# Design review: an antibody Fv against phosphocarrier protein NPr

The target was NPr, a small bacterial phosphocarrier protein. The site lay mostly on helices and partly on neighbouring loops, and it mixed charged and nonpolar side chains.

Target sequence: MDKVIRRMEIVNEKGLHARAAAKLVEVVEGFDARAEVSCNGQSASGDSIMGLLMLAAAKGTTIDVEVVGPDATPLAEAVSALVADRFGESM

Starting Fv: VH: EVQLVQSGAEVKKPGASVKVSCKASGYNITEYYMHWVRQAPGQGLEWIGYINVRKGKATYARKFQGRVTMTADTSTSTVYMELSSLRSEDTAVYYCARSFLYLSRDLGYWGQGTLVTVSS VL: DVQVTQSPSSLSASVGDRVTITCRSSQSLLDKYGIQRLSWYLHKPGKAPQLLIYEGEYRNSGVPDRFSGSGSGTDFTLTISSLQPEDFATYYCQQSVSDRPTFGQGTKVEIK

The predicted pose of the binder on its target:
Amino acid sequence: MDKVIRRMEIVNEKGLHARAAAKLVEVVEGFDARAEVSCNGQSASGDSIMGLLMLAAAKGTTIDVEVVGPDATPLAEAVSALVADRFGESM
Amino acid sequence: EVQLVQSGAEVKKPGASVKVSCKASGYNITEYYMHWVRQAPGQGLEWIGYINVRKGKATYARKFQGRVTMTADTSTSTVYMELSSLRSEDTAVYYCARSFLYLSRDLGYWGQGTLVTVSS
Amino acid sequence: DVQVTQSPSSLSASVGDRVTITCRSSQSLLDKYGIQRLSWYLHKPGKAPQLLIYEGEYRNSGVPDRFSGSGSGTDFTLTISSLQPEDFATYYCQQSVSDRPTFGQGTKVEIK
Repeated sequence: MDKVIRRMEIVNEKGLHARAAAKLVEVVEGFDARAEVSCNGQSASGDSIMGLLMLAAAKGTTIDVEVVGPDATPLAEAVSALVADRFGESM
Repeated sequence: EVQLVQSGAEVKKPGASVKVSCKASGYNITEYYMHWVRQAPGQGLEWIGYINVRKGKATYARKFQGRVTMTADTSTSTVYMELSSLRSEDTAVYYCARSFLYLSRDLGYWGQGTLVTVSS
Repeated sequence: DVQVTQSPSSLSASVGDRVTITCRSSQSLLDKYGIQRLSWYLHKPGKAPQLLIYEGEYRNSGVPDRFSGSGSGTDFTLTISSLQPEDFATYYCQQSVSDRPTFGQGTKVEIK
């Protein structure tokens, strides 16, 4: 199984809040892979909205995303694109 | 900056085929779906289908099943839509549109449109 | 397929008017993630459509504050609080809850 690790910065004003977490979970669930998101010494599964919220990743926070599975590379790319696109938020 | 630039206007006879291109820049085309939408004169917007560029797999509106083919060339960052067995009612402006977010079906970025005229 | 229907089909208004357009769906557009899968587009002749509102209520980047979206489930509304000259256009709603999105029939907003 492929394993991919990506480091990325939260760039939307609201950070990894409930709606952003929901979009991240939706992306993760669209691939045959699993993701673990880490920041500030804590980690959460990429398929858990509540877990992601508990990370409290604000704008400017660096997160590590570890992806494992047959779709590890395309999922890692999709997560990077989602974060860079501010989870679809205008700011 | 995301940009979608489409091929030029086409004039076709009934029974022919047309292949419209959509060249993308400012992003990796394997990371977003590409949709095609048309508008016939005096009509509303009509969704034709989308292609998952990474997997090379398309989903088409039922009305167009069997007549439409969507393909992509990642080396040139270009997506294509081919419509066969053209009829006069296929006269329309055809748009490519990139999904707003990965896997989304909201259409955030649009090409300039390609007029296809089908006349006998 | 999921159907969406707009009301009215057309309207005439003056600059400064408050304009309200509705979109009704044959089924709920709320997905399993709690997201309202309804978007609004603006389309002018000779131009590409523009995404105005996504997920029921969120303005796309660069869209003026006078545009707002509201509603949930099967009933959605686009409101233009004070119509400007550039807002005379045709507006479309689109459902994206299914893998085959569909557009409403459009609402043409004309100058009185």

Binder residues are labelled heavy or light and numbered sequentially along each chain; all others belong to NPr. At the start, the heavy chain met target Phe31 and the stretch from Pro74 to Gly88, while the light chain mainly faced Arg19 to Glu29.

All structures and binding outcomes here were predicted by computer, not measured. Each variant was compared with its parent, the best design up to that point.

## 1. Light K32R

Light Lys32, in CDR-L1, only grazed target Glu29. In the K32R variant, predicted recognition of NPr was about equal to the parent's, and the mutation was not kept. The arginine formed a salt bridge with Glu29, but the pairing may have been too exposed to water to add much.

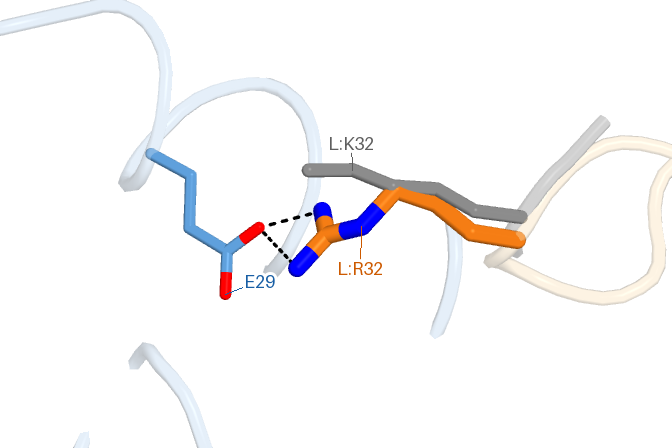
Light K32R beside target Glu29, with the old side chain in gray, the new one in orange and the target in blue. Each close-up shows one of several predicted models, with close polar atoms joined by dashes; a bond that most other predictions lack is treated as absent in the text.

## 2. Light I35F

Light Ile35, also in CDR-L1, made faint contact with target Lys23 and Glu26. The I35F variant was predicted to bind more avidly than the parent and replaced it. The phenylalanine lay against Arg19, Ala22 and Lys23. Arginine and lysine have long hydrocarbon stems, and the larger side chain probably reached nonpolar surface that isoleucine could not.

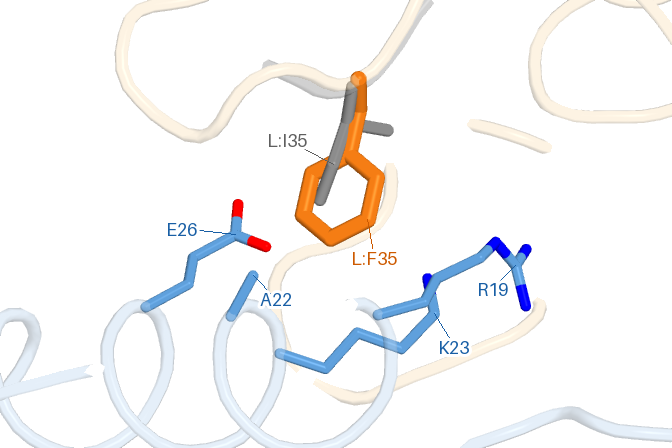
Light I35F with target Arg19, Ala22, Lys23 and Glu26.

## 3. Light S61T

Light Ser61, in CDR-L2, brushed target Ser90. S61T was assessed as probably a neutral change, and the parent stayed. Threonine met Ser90 just as faintly, so its extra methyl group apparently found nothing to cover.

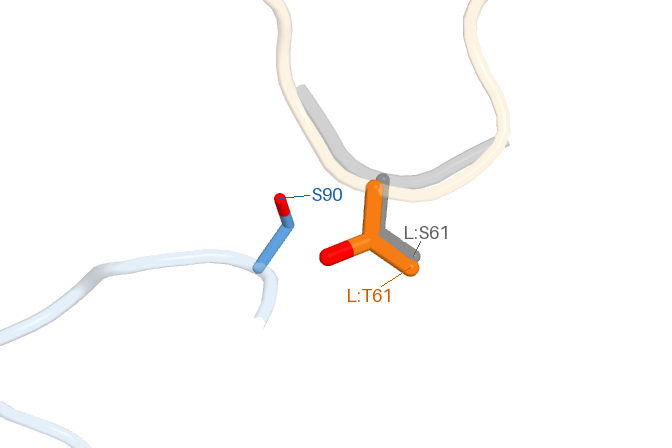
Light S61T beside target Ser90.

## 4. Heavy E31I

Heavy Glu31, in CDR-H1, lay just within reach of target Glu77 and Ala81. With E31I, recognition was predicted to improve, and this variant became the parent. Isoleucine only skimmed Glu77 and Ala78, and heavy Arg54 lost its salt bridge to Glu77. With so little new contact, the gain more plausibly came from removing a negative charge near Glu77.

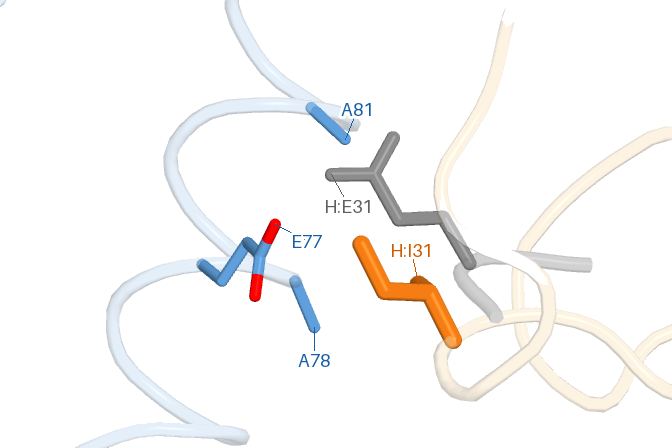
Heavy E31I with target Glu77, Ala78 and Ala81.

## 5. Light F35D

Light Phe35 rested on target Arg19, Ala22 and Lys23. In the F35D variant, predicted recognition was far poorer than in the parent, so phenylalanine remained. Aspartate formed salt bridges with Arg19 and Lys23 but sat near the like charge of Glu26, and heavy Leu101 came away from target Leu82. The ion pairs apparently could not repay the lost packing and added repulsion.

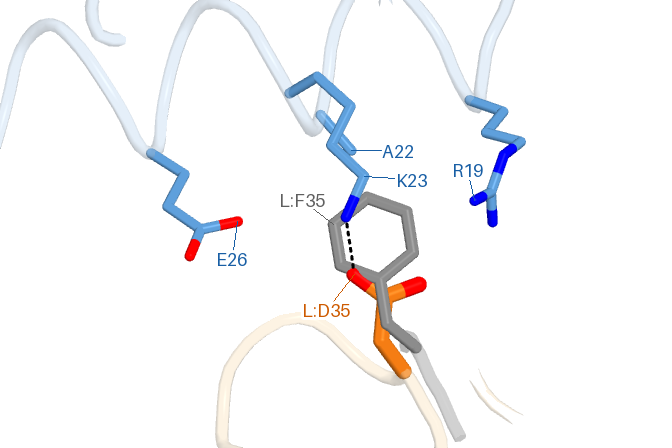
Light F35D with target Arg19, Ala22, Lys23 and Glu26.

## 6. Heavy Y102K

Heavy Tyr102, in CDR-H3, lay against target Phe31 and Ala78. The Y102K variant was expected to bind far less avidly than the parent and was dropped.

Lysine contacted Gly30 and Phe31 and hydrogen-bonded to the Gly30 backbone. Elsewhere, heavy Leu101 lost its packing against target Lys23 and Gly88, and heavy Arg54 shifted from target Pro74 to Asp71. A charge in this largely nonpolar patch was probably costly and seems to have disturbed the surrounding fit.

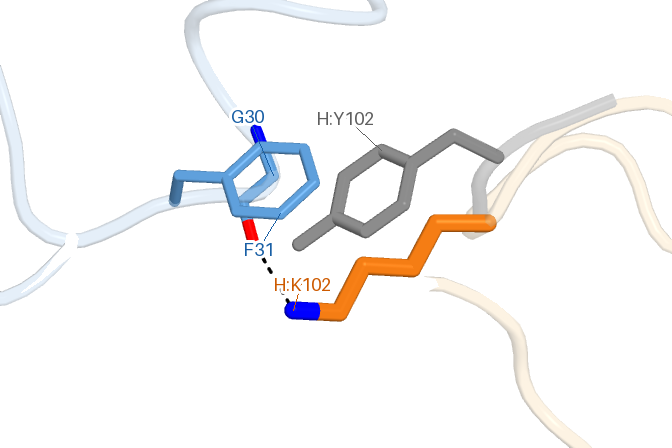
Heavy Y102K with target Gly30 and Phe31, the old binder superimposed on the new pose.

## 7. Light K32G

In the current parent, light Lys32 formed a salt bridge with target Glu29. K32G was computed to be roughly neutral and was not carried forward. Glycine made no lasting contact with NPr, and heavy Tyr102 lost its packing against target Ala78. The result suggested that the bridge to Glu29 contributed little.

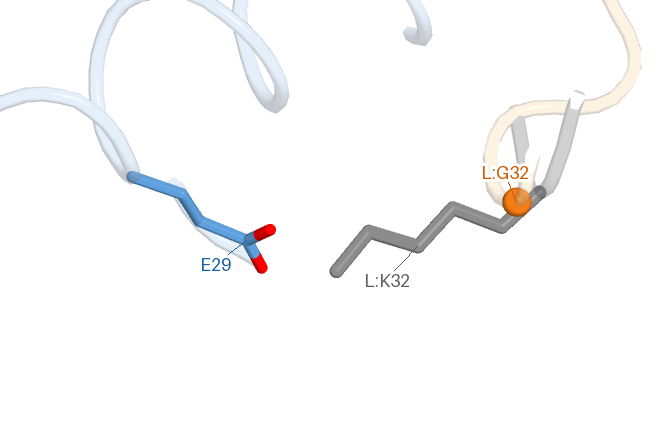
Light K32G beside target Glu29.

## 8. Heavy R54M

Heavy Arg54, in CDR-H2, leaned on target Phe31 and Pro74. With R54M, recognition was predicted to continue essentially unaltered, and arginine was retained. Methionine covered the same residues, while heavy Lys55 gained a salt bridge to target Asp71. Packing at this position seemed to need no charge.

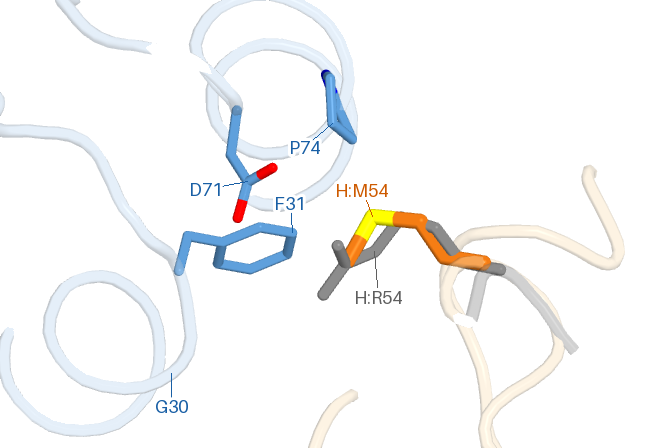
Heavy R54M with target Gly30, Phe31, Asp71 and Pro74.

## 9. Heavy Y102P

The parent still had heavy Tyr102 against target Phe31 and Ala78. In the Y102P variant, predicted recognition was greatly improved, and it became the new parent.

Proline kept only the contact with Ala78, but neighbouring heavy Leu103 now settled onto target Val27 and Phe31. Proline restricts the backbone and is much smaller than tyrosine, so it may have shaped the loop, or cleared room, for the leucine to reach this nonpolar patch.

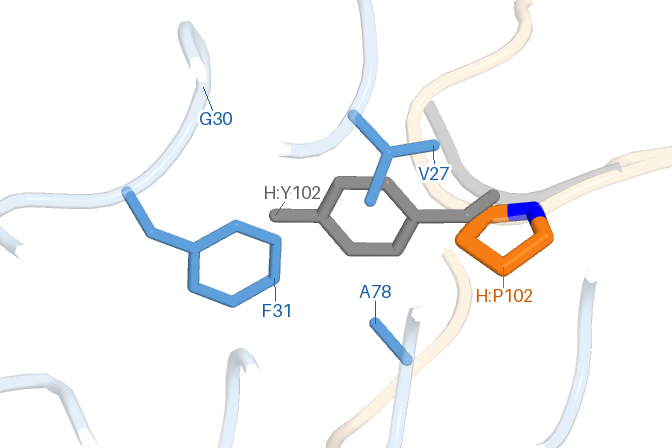
Heavy Y102P with target Val27, Gly30, Phe31 and Ala78.

## 10. Light R37K

Light Arg37, in CDR-L1, formed a salt bridge with target Glu26. The R37K variant was predicted to bind about as well as the parent, which was kept. Lysine preserved the bridge, though it came close to the like charge of target Lys23. Either basic side chain appeared adequate opposite Glu26.

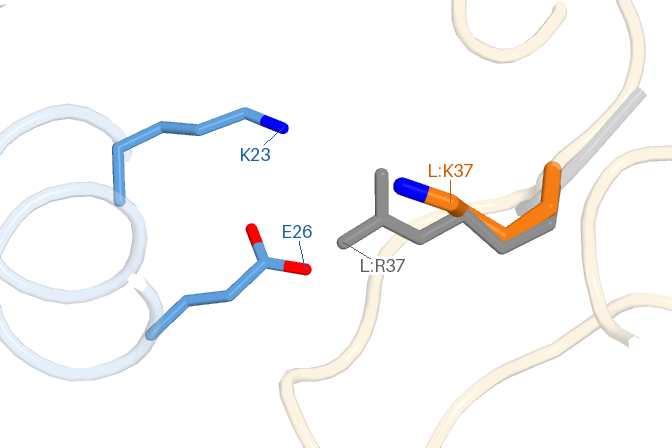
Light R37K with target Lys23 and Glu26.

## 11. Light Y33F

Light Tyr33, in CDR-L1, covered target Val25, Glu26 and Glu29 and hydrogen-bonded to Glu29. Y33F came out as probably neutral and was not adopted. Phenylalanine kept the packing without the hydrogen bond, suggesting that the hydroxyl was dispensable.

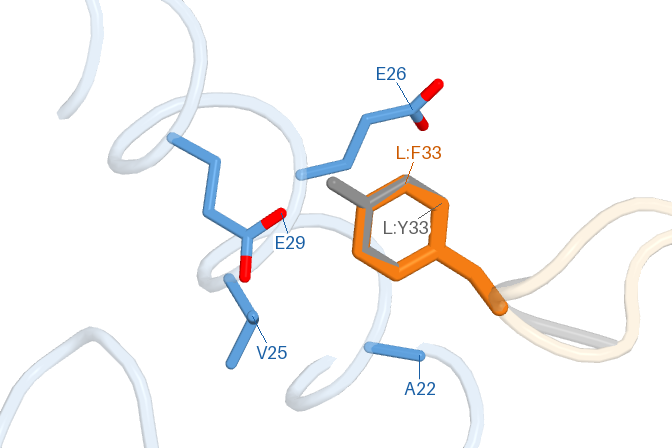
Light Y33F with target Ala22, Val25, Glu26 and Glu29.

## 12. Heavy N28D

Heavy Asn28, in CDR-H1, made a hydrogen bond to target Glu77. With N28D, recognition was expected to stay much the same, and the parent stood. Aspartate replaced that bond with a negative charge near Glu77. These contacts looked less favorable and did not explain the neutral result.

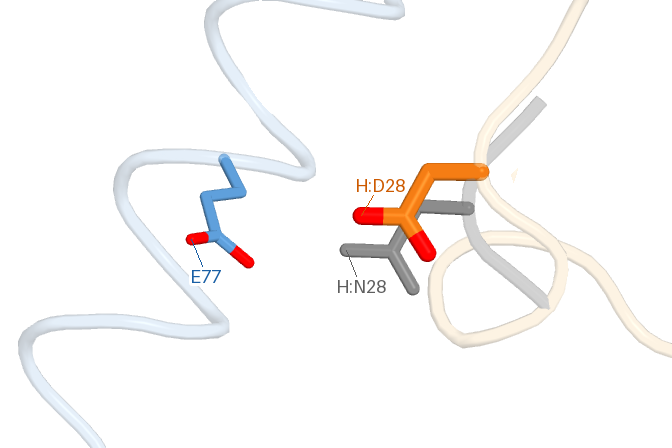
Heavy N28D beside target Glu77.

## 13. Light F35M

Light Phe35 still lay across target Arg19, Ala22 and Lys23. In the F35M variant, modelled recognition roughly matched the parent's, so phenylalanine stayed. Methionine sat against Ala22 and Lys23 but not Arg19. A nonpolar side chain with enough reach seemed sufficient, with or without a ring.

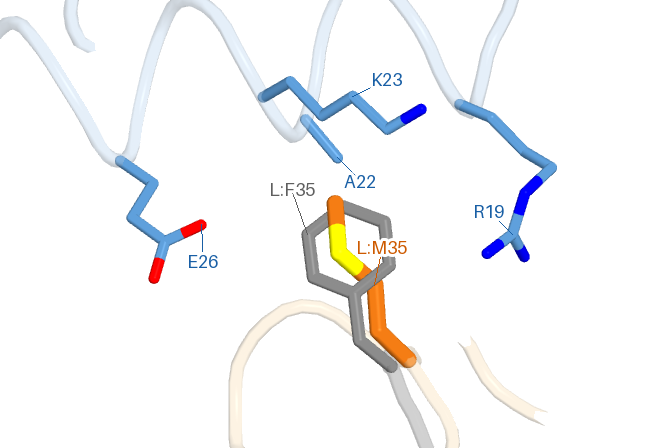
Light F35M with target Arg19, Ala22, Lys23 and Glu26.

## 14. Heavy R54Y

In this parent, heavy Arg54 contacted target Phe31 and Pro74 and formed a salt bridge with Asp71. The R54Y variant was expected to bind about as avidly as the parent and was not kept. Tyrosine rested on Pro74, as heavy Ile31 now did too, and heavy Lys55 took over the bridge to Asp71. These neighbours may have compensated for the missing arginine.

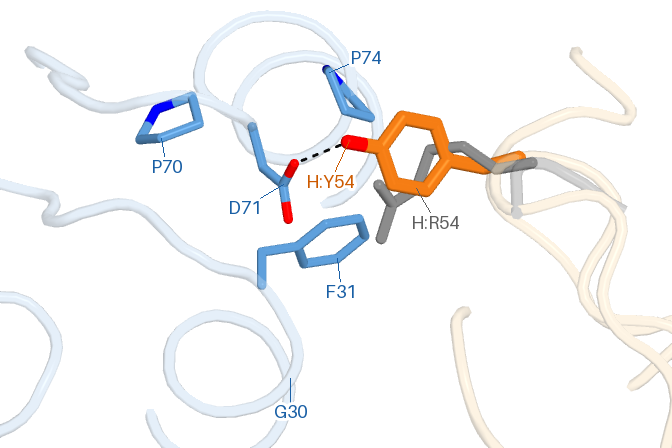
Heavy R54Y with target Gly30, Phe31, Pro70, Asp71 and Pro74.

## 15. Light K32M

Light Lys32 was in only marginal contact with target Glu29 in this parent. K32M was predicted to make little difference, and lysine remained. Methionine found no stable partner on NPr, consistent with a peripheral position.

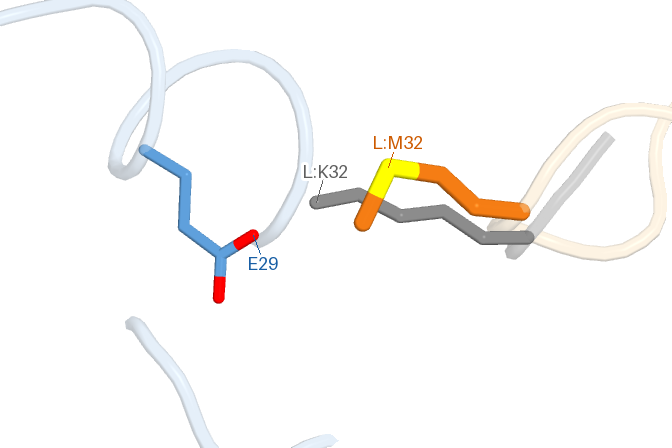
Light K32M beside target Glu29.

## The final design and what NPr wants from a binder

The best design was variant 9, which carried light I35F, heavy E31I and heavy Y102P. It was predicted to bind far better than the starting Fv, and its interface was modelled with confidence.

Final Fv: VH: EVQLVQSGAEVKKPGASVKVSCKASGYNITIYYMHWVRQAPGQGLEWIGYINVRKGKATYARKFQGRVTMTADTSTSTVYMELSSLRSEDTAVYYCARSFLPLSRDLGYWGQGTLVTVSS VL: DVQVTQSPSSLSASVGDRVTITCRSSQSLLDKYGFQRLSWYLHKPGKAPQLLIYEGEYRNSGVPDRFSGSGSGTDFTLTISSLQPEDFATYYCQQSVSDRPTFGQGTKVEIK

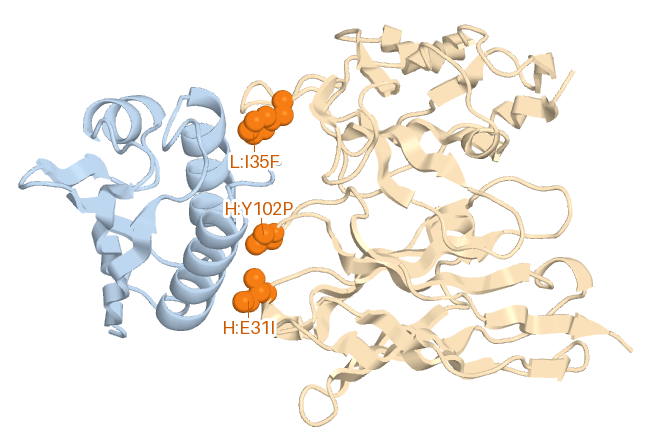
The final complex, with NPr in pale blue, the Fv in pale orange and the side chains that differ from the start as orange spheres.

In the heavy chain, the predictions favored a nonpolar CDR-H3 surface. Heavy Pro102 sat on target Ala78, with heavy Leu103 against Val27, Gly30 and Phe31. Heavy Leu101 contacted Lys23, Leu82, Phe87 and Gly88, and heavy Phe100 met Gly88, although within this loop only position 102 was varied. Near target Glu77, isoleucine was preferred to glutamate at heavy 31.

In the light chain, they favored a long nonpolar side chain at position 35, phenylalanine or methionine, over target Ala22 and Lys23. Either ring tried served at light 33, and either positive charge at light 37, opposite Glu26. Light Glu55 paired with target Arg19 and Lys23, light Tyr58 contacted Arg19, and light Tyr54 hydrogen-bonded to the Gly88 backbone, but their importance was untested. Light 32 and 61 and heavy 28 and 54 tolerated the mutations tried without benefit.

The predictions argued most strongly against aspartate at light 35 and lysine at heavy 102. Both put a charge where nonpolar packing was preferred, and both fared far worse despite making new salt bridges or a new hydrogen bond.